User: What surface does this antibody Fv cover on its target, an addiction module antitoxin from Gammaproteobacteria?

Target, possibly a single domain: MNINFTDEFRQHVRRLGRRYRSIRGDLTSLLEQLEAGETPGDQIQGTGYTVYKARVKNSDARRGKTGGYRVIYYIQTESSVTLLAMYSKSDQADIGVEAVRRILGHHLERN

Starting Fv: VH: EVQLVESGGGLVQPGRSLRLSCAASGFTLSWTEMHWARQVPGKGLEWVSGIDGVTGIIEYADSVKGRFAMSRDNAKNSLYLEMNSLRTEDTALYYCAKYSYYSSGGYYQAMSVWGQGTTVTVSS VL: DIQMTQSPSSLSASVGDRVTITCRASQSINNFLSWYQQKPGKAPKLLINSASNLASGVPPWFSGSGSGTDFTLTISSLQPEDFATYYCQQVQSKPLTFGQGTKVEIK

Predicted starting complex, target first:
Amino acid sequence: MNINFTDEFRQHVRRLGRRYRSIRGDLTSLLEQLEAGETPGDQIQGTGYTVYKARVKNSDARRGKTGGYRVIYYIQTESSVTLLAMYSKSDQADIGVEAVRRILGHHLERN
Amino acid sequence: EVQLVESGGGLVQPGRSLRLSCAASGFTLSWTEMHWARQVPGKGLEWVSGIDGVTGIIEYADSVKGRFAMSRDNAKNSLYLEMNSLRTEDTALYYCAKYSYYSSGGYYQAMSVWGQGTTVTVSS
Amino acid sequence: DIQMTQSPSSLSASVGDRVTITCRASQSINNFLSWYQQKPGKAPKLLINSASNLASGVPPWFSGSGSGTDFTLTISSLQPEDFATYYCQQVQSKPLTFGQGTKVEIK
């Protein structure tokens, strides 16, 4: 399974990484699962594509704090997944379907 | 087993170019942070450049900025260092290294796995 | 750039001795400090990450301590296989600067 990143996802990781230094380590487990063909997380309906929201531990969050990260990805082909967005739940509420559609639309116009 | 094998070193004249390769096995290079470091014979270690696997952002030491270009070939699971306008001070043993993050039970990061190195000699 | 000053530059010691190597950063690097061992003709080997965490397979007579700007690598009982050059490296920010190294020779 090939993994791709959108420009939006890369930008989200860069911004979060200024605040949370362990973000690359925290992502490793998810990336390994996706390469193995696993589809962790809950499916998001209403986008027209097979989109998931996965939970990722935020190792830089203090003990007792909630949320961790959310990673939005979609099954692009039978052999590829593309990561669309990442956010910290402590910084914002869950992403809405319209925001996911906007990111998908922008990605698909380029590809 | 994670392994890194550097190649492409040799003897070149000042002002010439050389491309180093680093073949990776046992992990996916395309989203892994990777670094180049060098060691002048009989001297210490110097960091040369690094690439963030996820963001693709590349940074260089000031001594090589504008002359060296780091890149990846994900299909070959290989890392490259294109060295242009070489100077005698670039003479060194060049290493590639895998950077590891480990968040279980704490915050860990280091250049965790190194190749054996490839020698570059820049001499008239 | 963060400068790393390592001390001493070399030392001679006997098997069984306690060896202490220090590393000082020009500004705070919290605990983002790694130690490496390099034997002649070999690549560097990670000994310690995060100032004090032993890497897998590293003998228990190695330890690291410190935070902020002052760090110490301790070899509590020097073994014949421990003669090598030791380097610290800060990983707080790029460029990821190394100390100049400490050569440990066995008497």
């Amino acid at each position: 399974m090939n993994i791709n990143f959108t420009d939006e996802f890369r930008q989200h990781v860069r911004r979060l990484g200024r605040r949370y230094r362990s973000i690359r380590g925290d992502l490793t487990s998810l990336l390994e699962q996706l390469e193995a063909g696993e589809t962790p997380g809950d499916q998001i309906q209403g986008t027209g594509y097979t989109v998931y929201k996965a939970r990722v531990k935020n190792s830089d969050a203090r003990r007792g704090k909630t949320g961790g990260y959310r990673v939005i990805y979609y099954i692009q082909t039978e052999s590829s997944v593309t990561l669309l967005a990442m956010y910290s739940k402590s910084d914002q509420a869950d992403i809405g379907v319209e925001a996911v559609r906007r990111i998908l639309g922008h990605h698909l116009e380029r590809n | 087993e994670v392994q890194l094998v550097e190649s492409g070193g040799g003897l070149v004249q000042p002002g010439r170019s050389l491309r180093l390769s680093c073949a990776a096995s046992g992990f996916t290079l395309s989203w892994t942070e990777m670094h180049w470091a060098r060691q002048v014979p009989g001297k210490g270690l110097e960091w040369v450049s690094g690439i963030d696997g996820v963001t693709g952002i590349i940074e260089y030491a000031d001594s090589v900025k504008g002359r060296f270009a780091m890149s990846r070939d994900n299909a070959k699971n290989s890392l490259y260092l294109e060295m242009n306008s070489l100077r005698t001070e670039d003479t060194a043993l060049y290493y590639c290294a895998k950077y590891s993050y480990y968040s279980s039970g704490g915050y860990y990061q280091a250049m965790s796995v190194w190749g054996q190195g490839t020698t570059v000699t820049v001499s008239s | 750039d963060i400068q790393m000053t390592q001390s001493p530059s070399s030392l001679s010691a006997s098997v069984g001795d306690r060896v202490t190597i220090t590393c000082r950063a020009s500004q705070s690097i919290n605990n983002f400090l790694s130690w490496y061992q390099q034997k002649p003709g070999k690549a560097p080997k990670l000994l310690i990450n995060s100032a004090s965490n032993l890497a897998s397979g590293v003998p228990p007579w190695f330890s690291g301590s410190g935070s902020g700007t002052d760090f110490t690598l301790t070899i509590s009982s020097l073994q014949p296989e421990d003669f090598a050059t030791y380097y610290c490296q800060q990983v707080q920010s790029k460029p990821l600067t190394f100390g100049q190294g400490t050569k440990v020779e066995i008497k």

Expert: It covers a mostly helical face, with hydrophobic F5, F9, V13 and L31 alongside charged R14, R21, R24 and E35. Heavy and light chain residues carry H: and L:, target residues have no prefix, and numbering is sequential along each chain. All structures and binding effects here are computed, not measured.

User: The first round swaps G to L at position H:53 and Q to Y at position L:92. Does the binder become less sticky?

Expert: Yes, it is predicted to be less sticky. H:L53 only grazes F5 and L31, while L:Y92 rests against R21 without the backbone hydrogen bond L:Q92 makes. H:T55 also leaves V13, though H:D52 and H:V54 gain packing. Neither swap can be blamed alone.

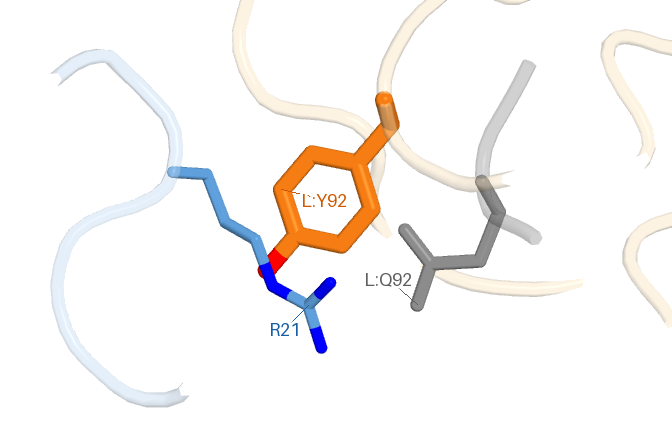
Q to Y at position L:92 near R21, with the old side chain gray, the new one orange and target residues blue. These views use one predicted model apiece and draw its polar contacts as dashes; a bond that most other predictions lack is treated as absent in the text.

User: Is the interaction likely to be reinforced by Y to F at position H:101, in CDR-H3?

Expert: No, it is likely left as is. Both rings lie against R24 and G25, so the hydroxyl seems dispensable. The starting design stays.

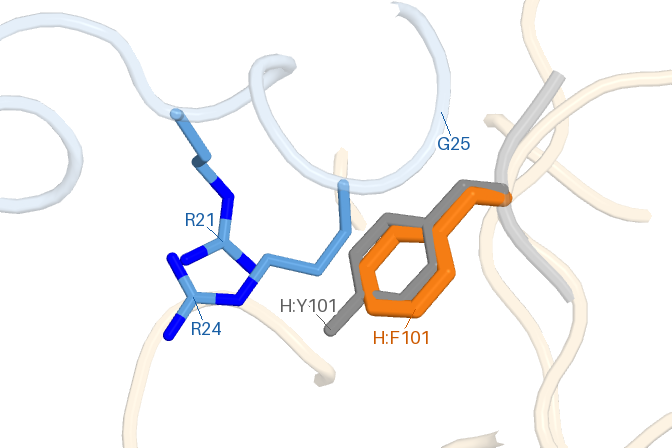
Y to F at position H:101, with R21, R24 and G25.

User: What is the net effect of V to W at position H:54 with Q to W at position H:109?

Expert: A predicted net loss. H:W54 keeps F5 but trades F9 and V13 for R24, L27 and L31. H:W109 leans on R21 and S22, where glutamine only brushes R21. New backbone hydrogen bonds reach R10, but H:R72 comes close to that like charge. Bulk may displace the loop, though the swaps' effects cannot be separated.

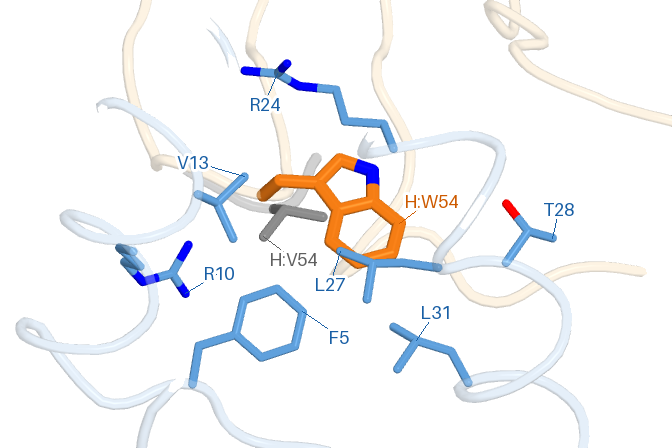
V to W at position H:54, among F5, R10, V13, R24, L27, T28 and L31.

User: Does T to R at position H:55, in CDR-H2, strengthen the hold?

Expert: No, predicted binding gets far weaker. Threonine sits against V13 and R14, whereas the variant has no reliable pose. A long, positive side chain probably suits this arginine-rich patch poorly.

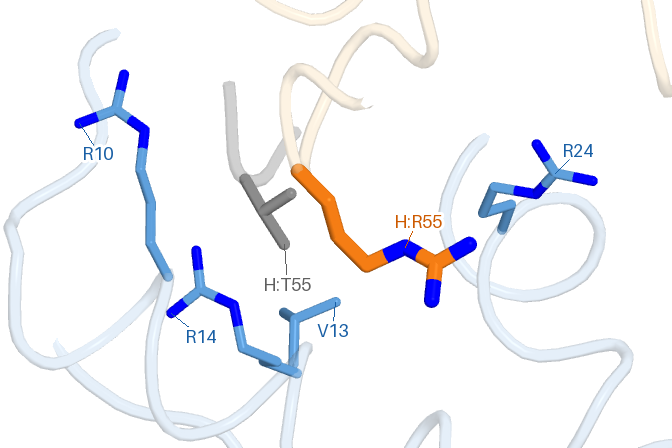
T to R at position H:55, with R10, V13, R14 and R24.

User: Tell me plainly whether W to P at position H:31, in CDR-H1, helps or harms.

Expert: It harms predicted binding greatly. Tryptophan covers F5, L31, E32 and E35 and hydrogen bonds to E35. With proline, no dependable pose emerges, plausibly because it lacks that broad ring and constrains the backbone.

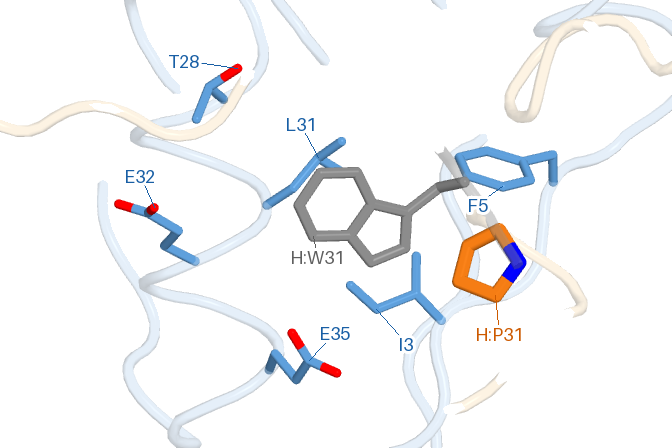
W to P at position H:31, with I3, F5, T28, L31, E32 and E35.

User: With T to V at position H:28, also in CDR-H1, is the binder less sticky?

Expert: Yes, less sticky in the model. Valine has a similar shape and still touches E35, but has no hydroxyl to hydrogen bond with it, which likely explains the loss.

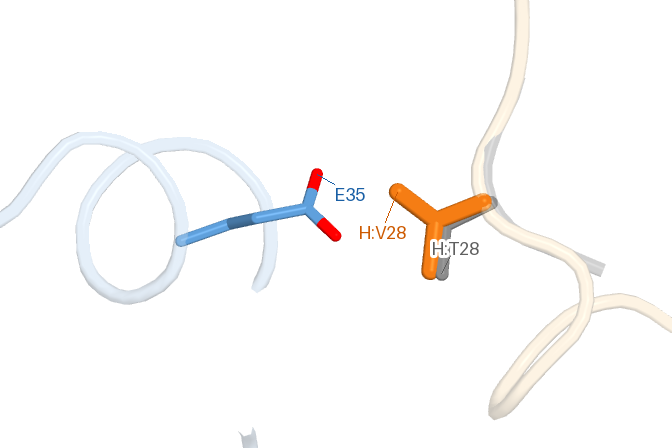
T to V at position H:28, beside E35.

User: Is G in place of D at position H:52, in CDR-H2, likely to reinforce the interaction?

Expert: No, it is likely undermined, and badly. Aspartate forms a salt bridge with R24, which glycine cannot, and the pose becomes uncertain. That charge pair may anchor the loop.

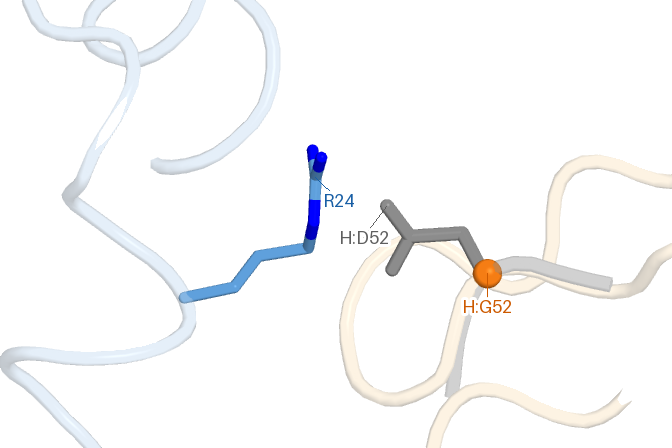
D to G at position H:52, beside R24.

User: What is the net effect of D to R at position H:52 with I to Q at position H:57?

Expert: A large predicted loss, with no trustworthy pose. The first swap puts a positive charge opposite R24, and the second replaces a hydrophobic side chain lying against R14. Repulsion is plausible, but each swap's share is unknown.

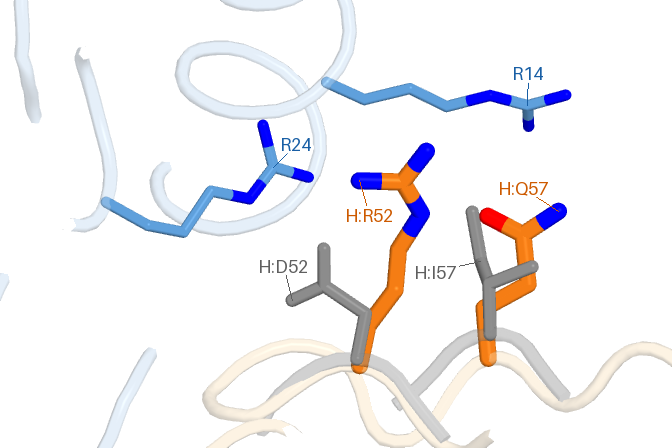
D to R at position H:52 and I to Q at position H:57, overlaid on the earlier design's pose, with R14 and R24.

User: Does W to H at position H:31, together with D to G at position H:52, strengthen the hold?

Expert: No, computed binding is far weaker, and the binder cannot be placed with confidence. Histidine offers F5 and L31 a smaller, more polar ring, but the glycine swap is very damaging alone, so this round says little about histidine.

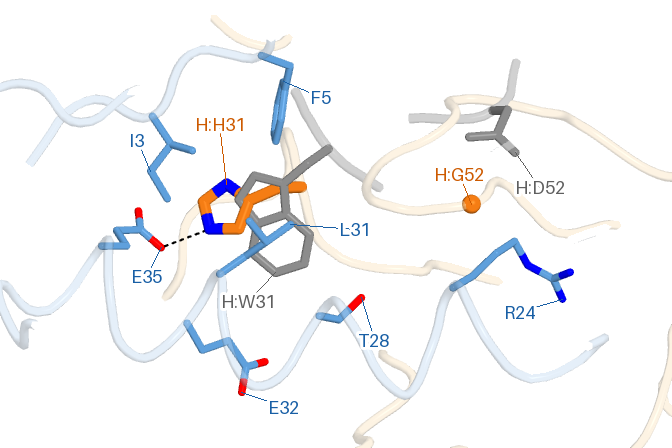
W to H at position H:31 and D to G at position H:52, with I3, F5, R24, T28, L31, E32 and E35.

User: Does D to T at position H:52 help or harm?

Expert: It harms predicted binding severely, leaving no settled pose. Threonine is polar and near aspartate's size, but offers R24 no negative charge.

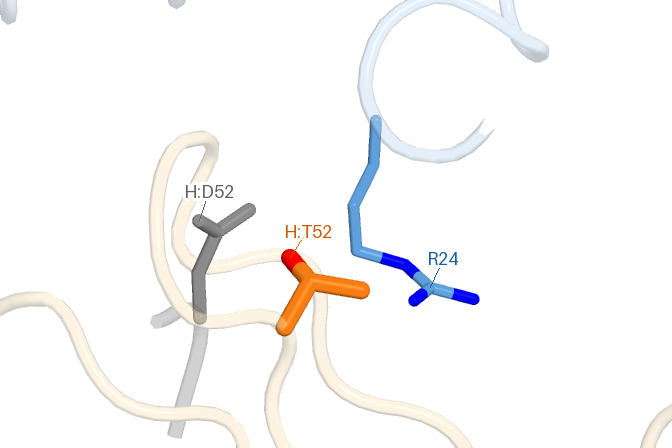
D to T at position H:52, beside R24.

User: Does swapping W to F at position H:31 and V to I at position H:54 make the binder less sticky?

Expert: No, it is modelled as about equally sticky. H:F31 keeps F5, L31 and E35 and adds I3, but loses E32 and the hydrogen bond to E35. H:I54 keeps F5 and V13, trading F9 for L31. Both swaps could be neutral, or they could cancel. The starting design remains the best so far.

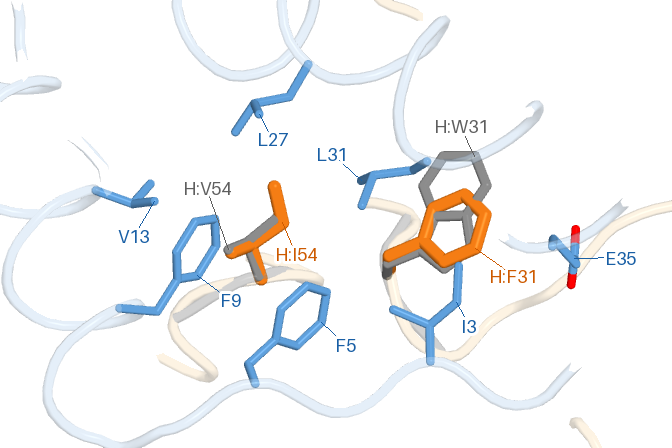
W to F at position H:31 and V to I at position H:54, with I3, F5, F9, V13, L27, L31 and E35.

User: Is the interaction likely to be reinforced by D to S at position H:52?

Expert: No, it is likely undermined heavily, and again no pose is credible. A small hydroxyl side chain apparently cannot replace the salt bridge to R24.

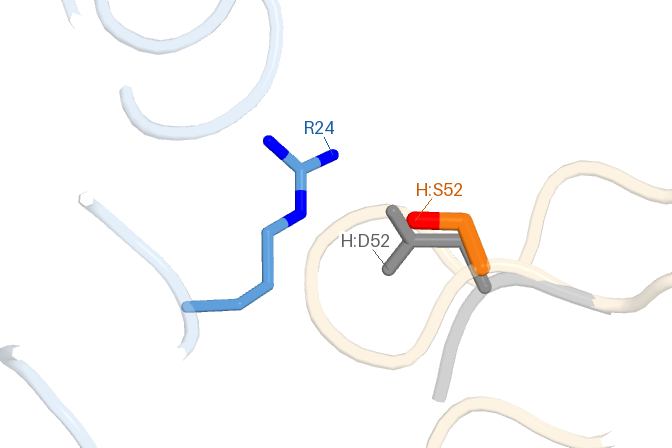
D to S at position H:52, overlaid on the earlier design's pose, beside R24.

User: What is the net effect of V to I at position H:54 alone?

Expert: A predicted net gain, making this the best design so far. Isoleucine keeps F5, F9 and V13, reaches R24 and makes a backbone hydrogen bond to R10, while H:D52 now also nestles against R24. One extra carbon seems to fill the hydrophobic patch better. This suggests that H:F31 offsets the benefit in the earlier pairing.

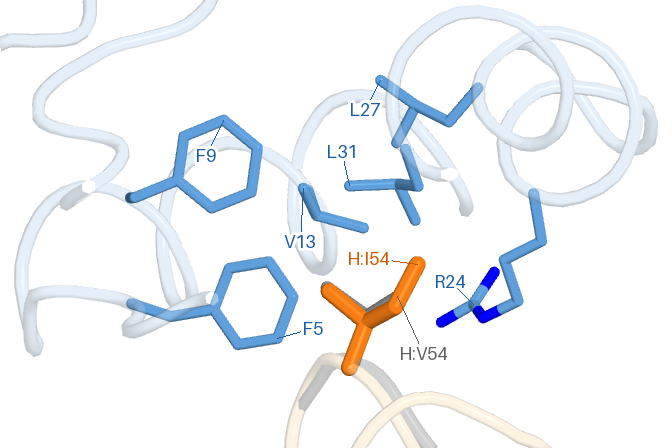
V to I at position H:54, among F5, F9, V13, R24, L27 and L31.

User: On that design, does D to Q at position H:52 strengthen the hold?

Expert: No, predicted binding gets far weaker. Glutamine still touches R24 but loses the salt bridge. H:E33 forms one with R24 instead, and H:Y101 adds a hydrogen bond, yet these apparently do not compensate. The charge seems to be needed at H:52 itself.

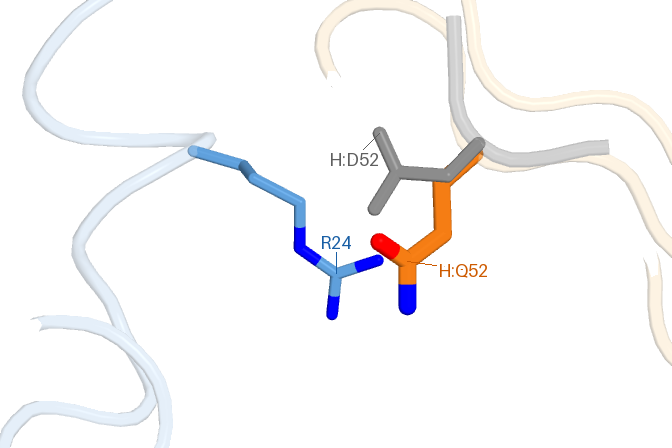
D to Q at position H:52, beside R24.

User: Tell me plainly whether Y to I at position H:108 with Q to Y at position H:109, both in CDR-H3, helps or harms.

Expert: It helps predicted binding, and both swaps join H:I54 in the best design so far. Neither residue at H:108 touches the target steadily. H:Y109 hydrogen bonds to S22, where glutamine bonds to R21. H:Y107 gains a hydrogen bond to D26, while H:W31 loses contact with target T28. The loop may seat better, but neither swap earns the credit alone.

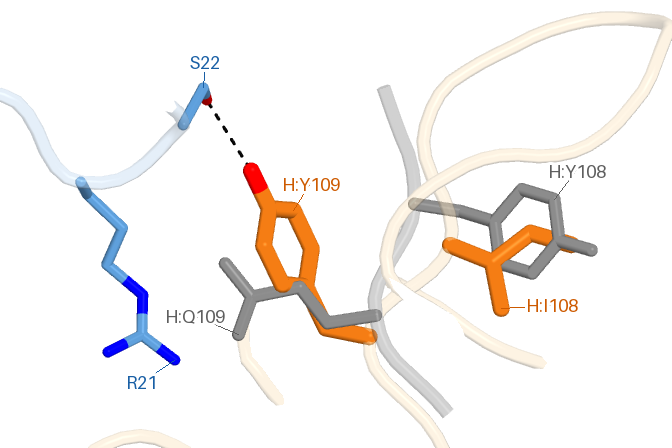
Y to I at position H:108 and Q to Y at position H:109, with R21 and S22.

User: With T to N at position H:55 and V to L at position L:91, does the binder become less sticky?

Expert: Yes, far less sticky by prediction, so neither is kept. Asparagine merely skims R10, R14 and R24, giving up threonine's fit against V13 and R14. L:L91 keeps the backbone hydrogen bond to R21. That points toward H:55, though this round does not isolate it.

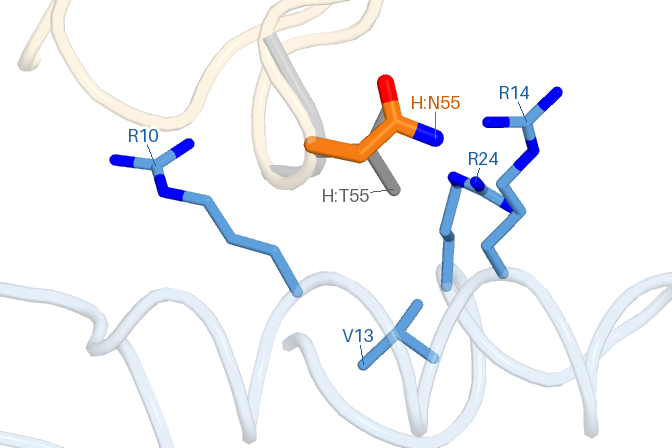
T to N at position H:55, with R10, V13, R14 and R24.

User: Which design is best overall?

Expert: The one carrying H:I54, H:I108 and H:Y109. Its predicted binding is far better than the start's, and its modelled interface is confident.

Final Fv: VH: EVQLVESGGGLVQPGRSLRLSCAASGFTLSWTEMHWARQVPGKGLEWVSGIDGITGIIEYADSVKGRFAMSRDNAKNSLYLEMNSLRTEDTALYYCAKYSYYSSGGYIYAMSVWGQGTTVTVSS VL: DIQMTQSPSSLSASVGDRVTITCRASQSINNFLSWYQQKPGKAPKLLINSASNLASGVPPWFSGSGSGTDFTLTISSLQPEDFATYYCQQVQSKPLTFGQGTKVEIK

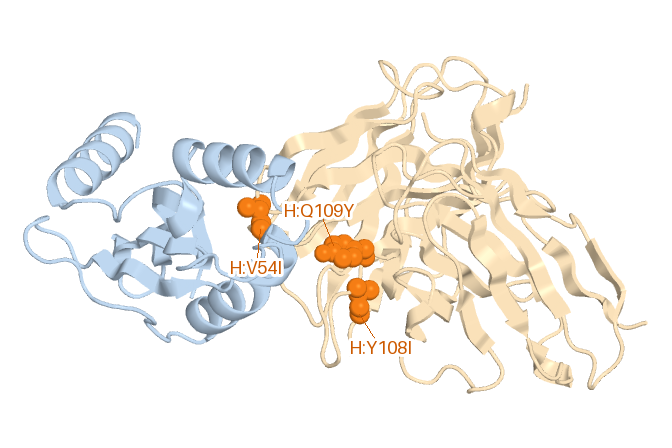
The whole final complex, with the target pale blue, the binder pale orange and side chains that differ from the start as orange spheres.

User: What does this target want from a binder?

Expert: The predictions favor aspartate at H:52 to pair with R24, and a medium, branched hydrophobe at H:54, preferably isoleucine, against F5, F9 and V13. They favor tryptophan at H:31 across F5, L31 and E35, a hydroxyl at H:28 for E35, and compact threonine at H:55 against V13 and R14.

In CDR-H3, either Y or F serves at H:101, and H:I108 with H:Y109 is favored as a pair, with H:Y109 bonding to S22 and H:Y107 to D26 and S59. The light chain holds R21 through L:F32 and the backbone of L:91 and L:92.

The predictions argue against removing the charge at H:52, placing arginine at H:55 or putting proline at H:31. Tryptophan at H:54 and asparagine at H:55 are also suspect, though each appears only alongside another swap.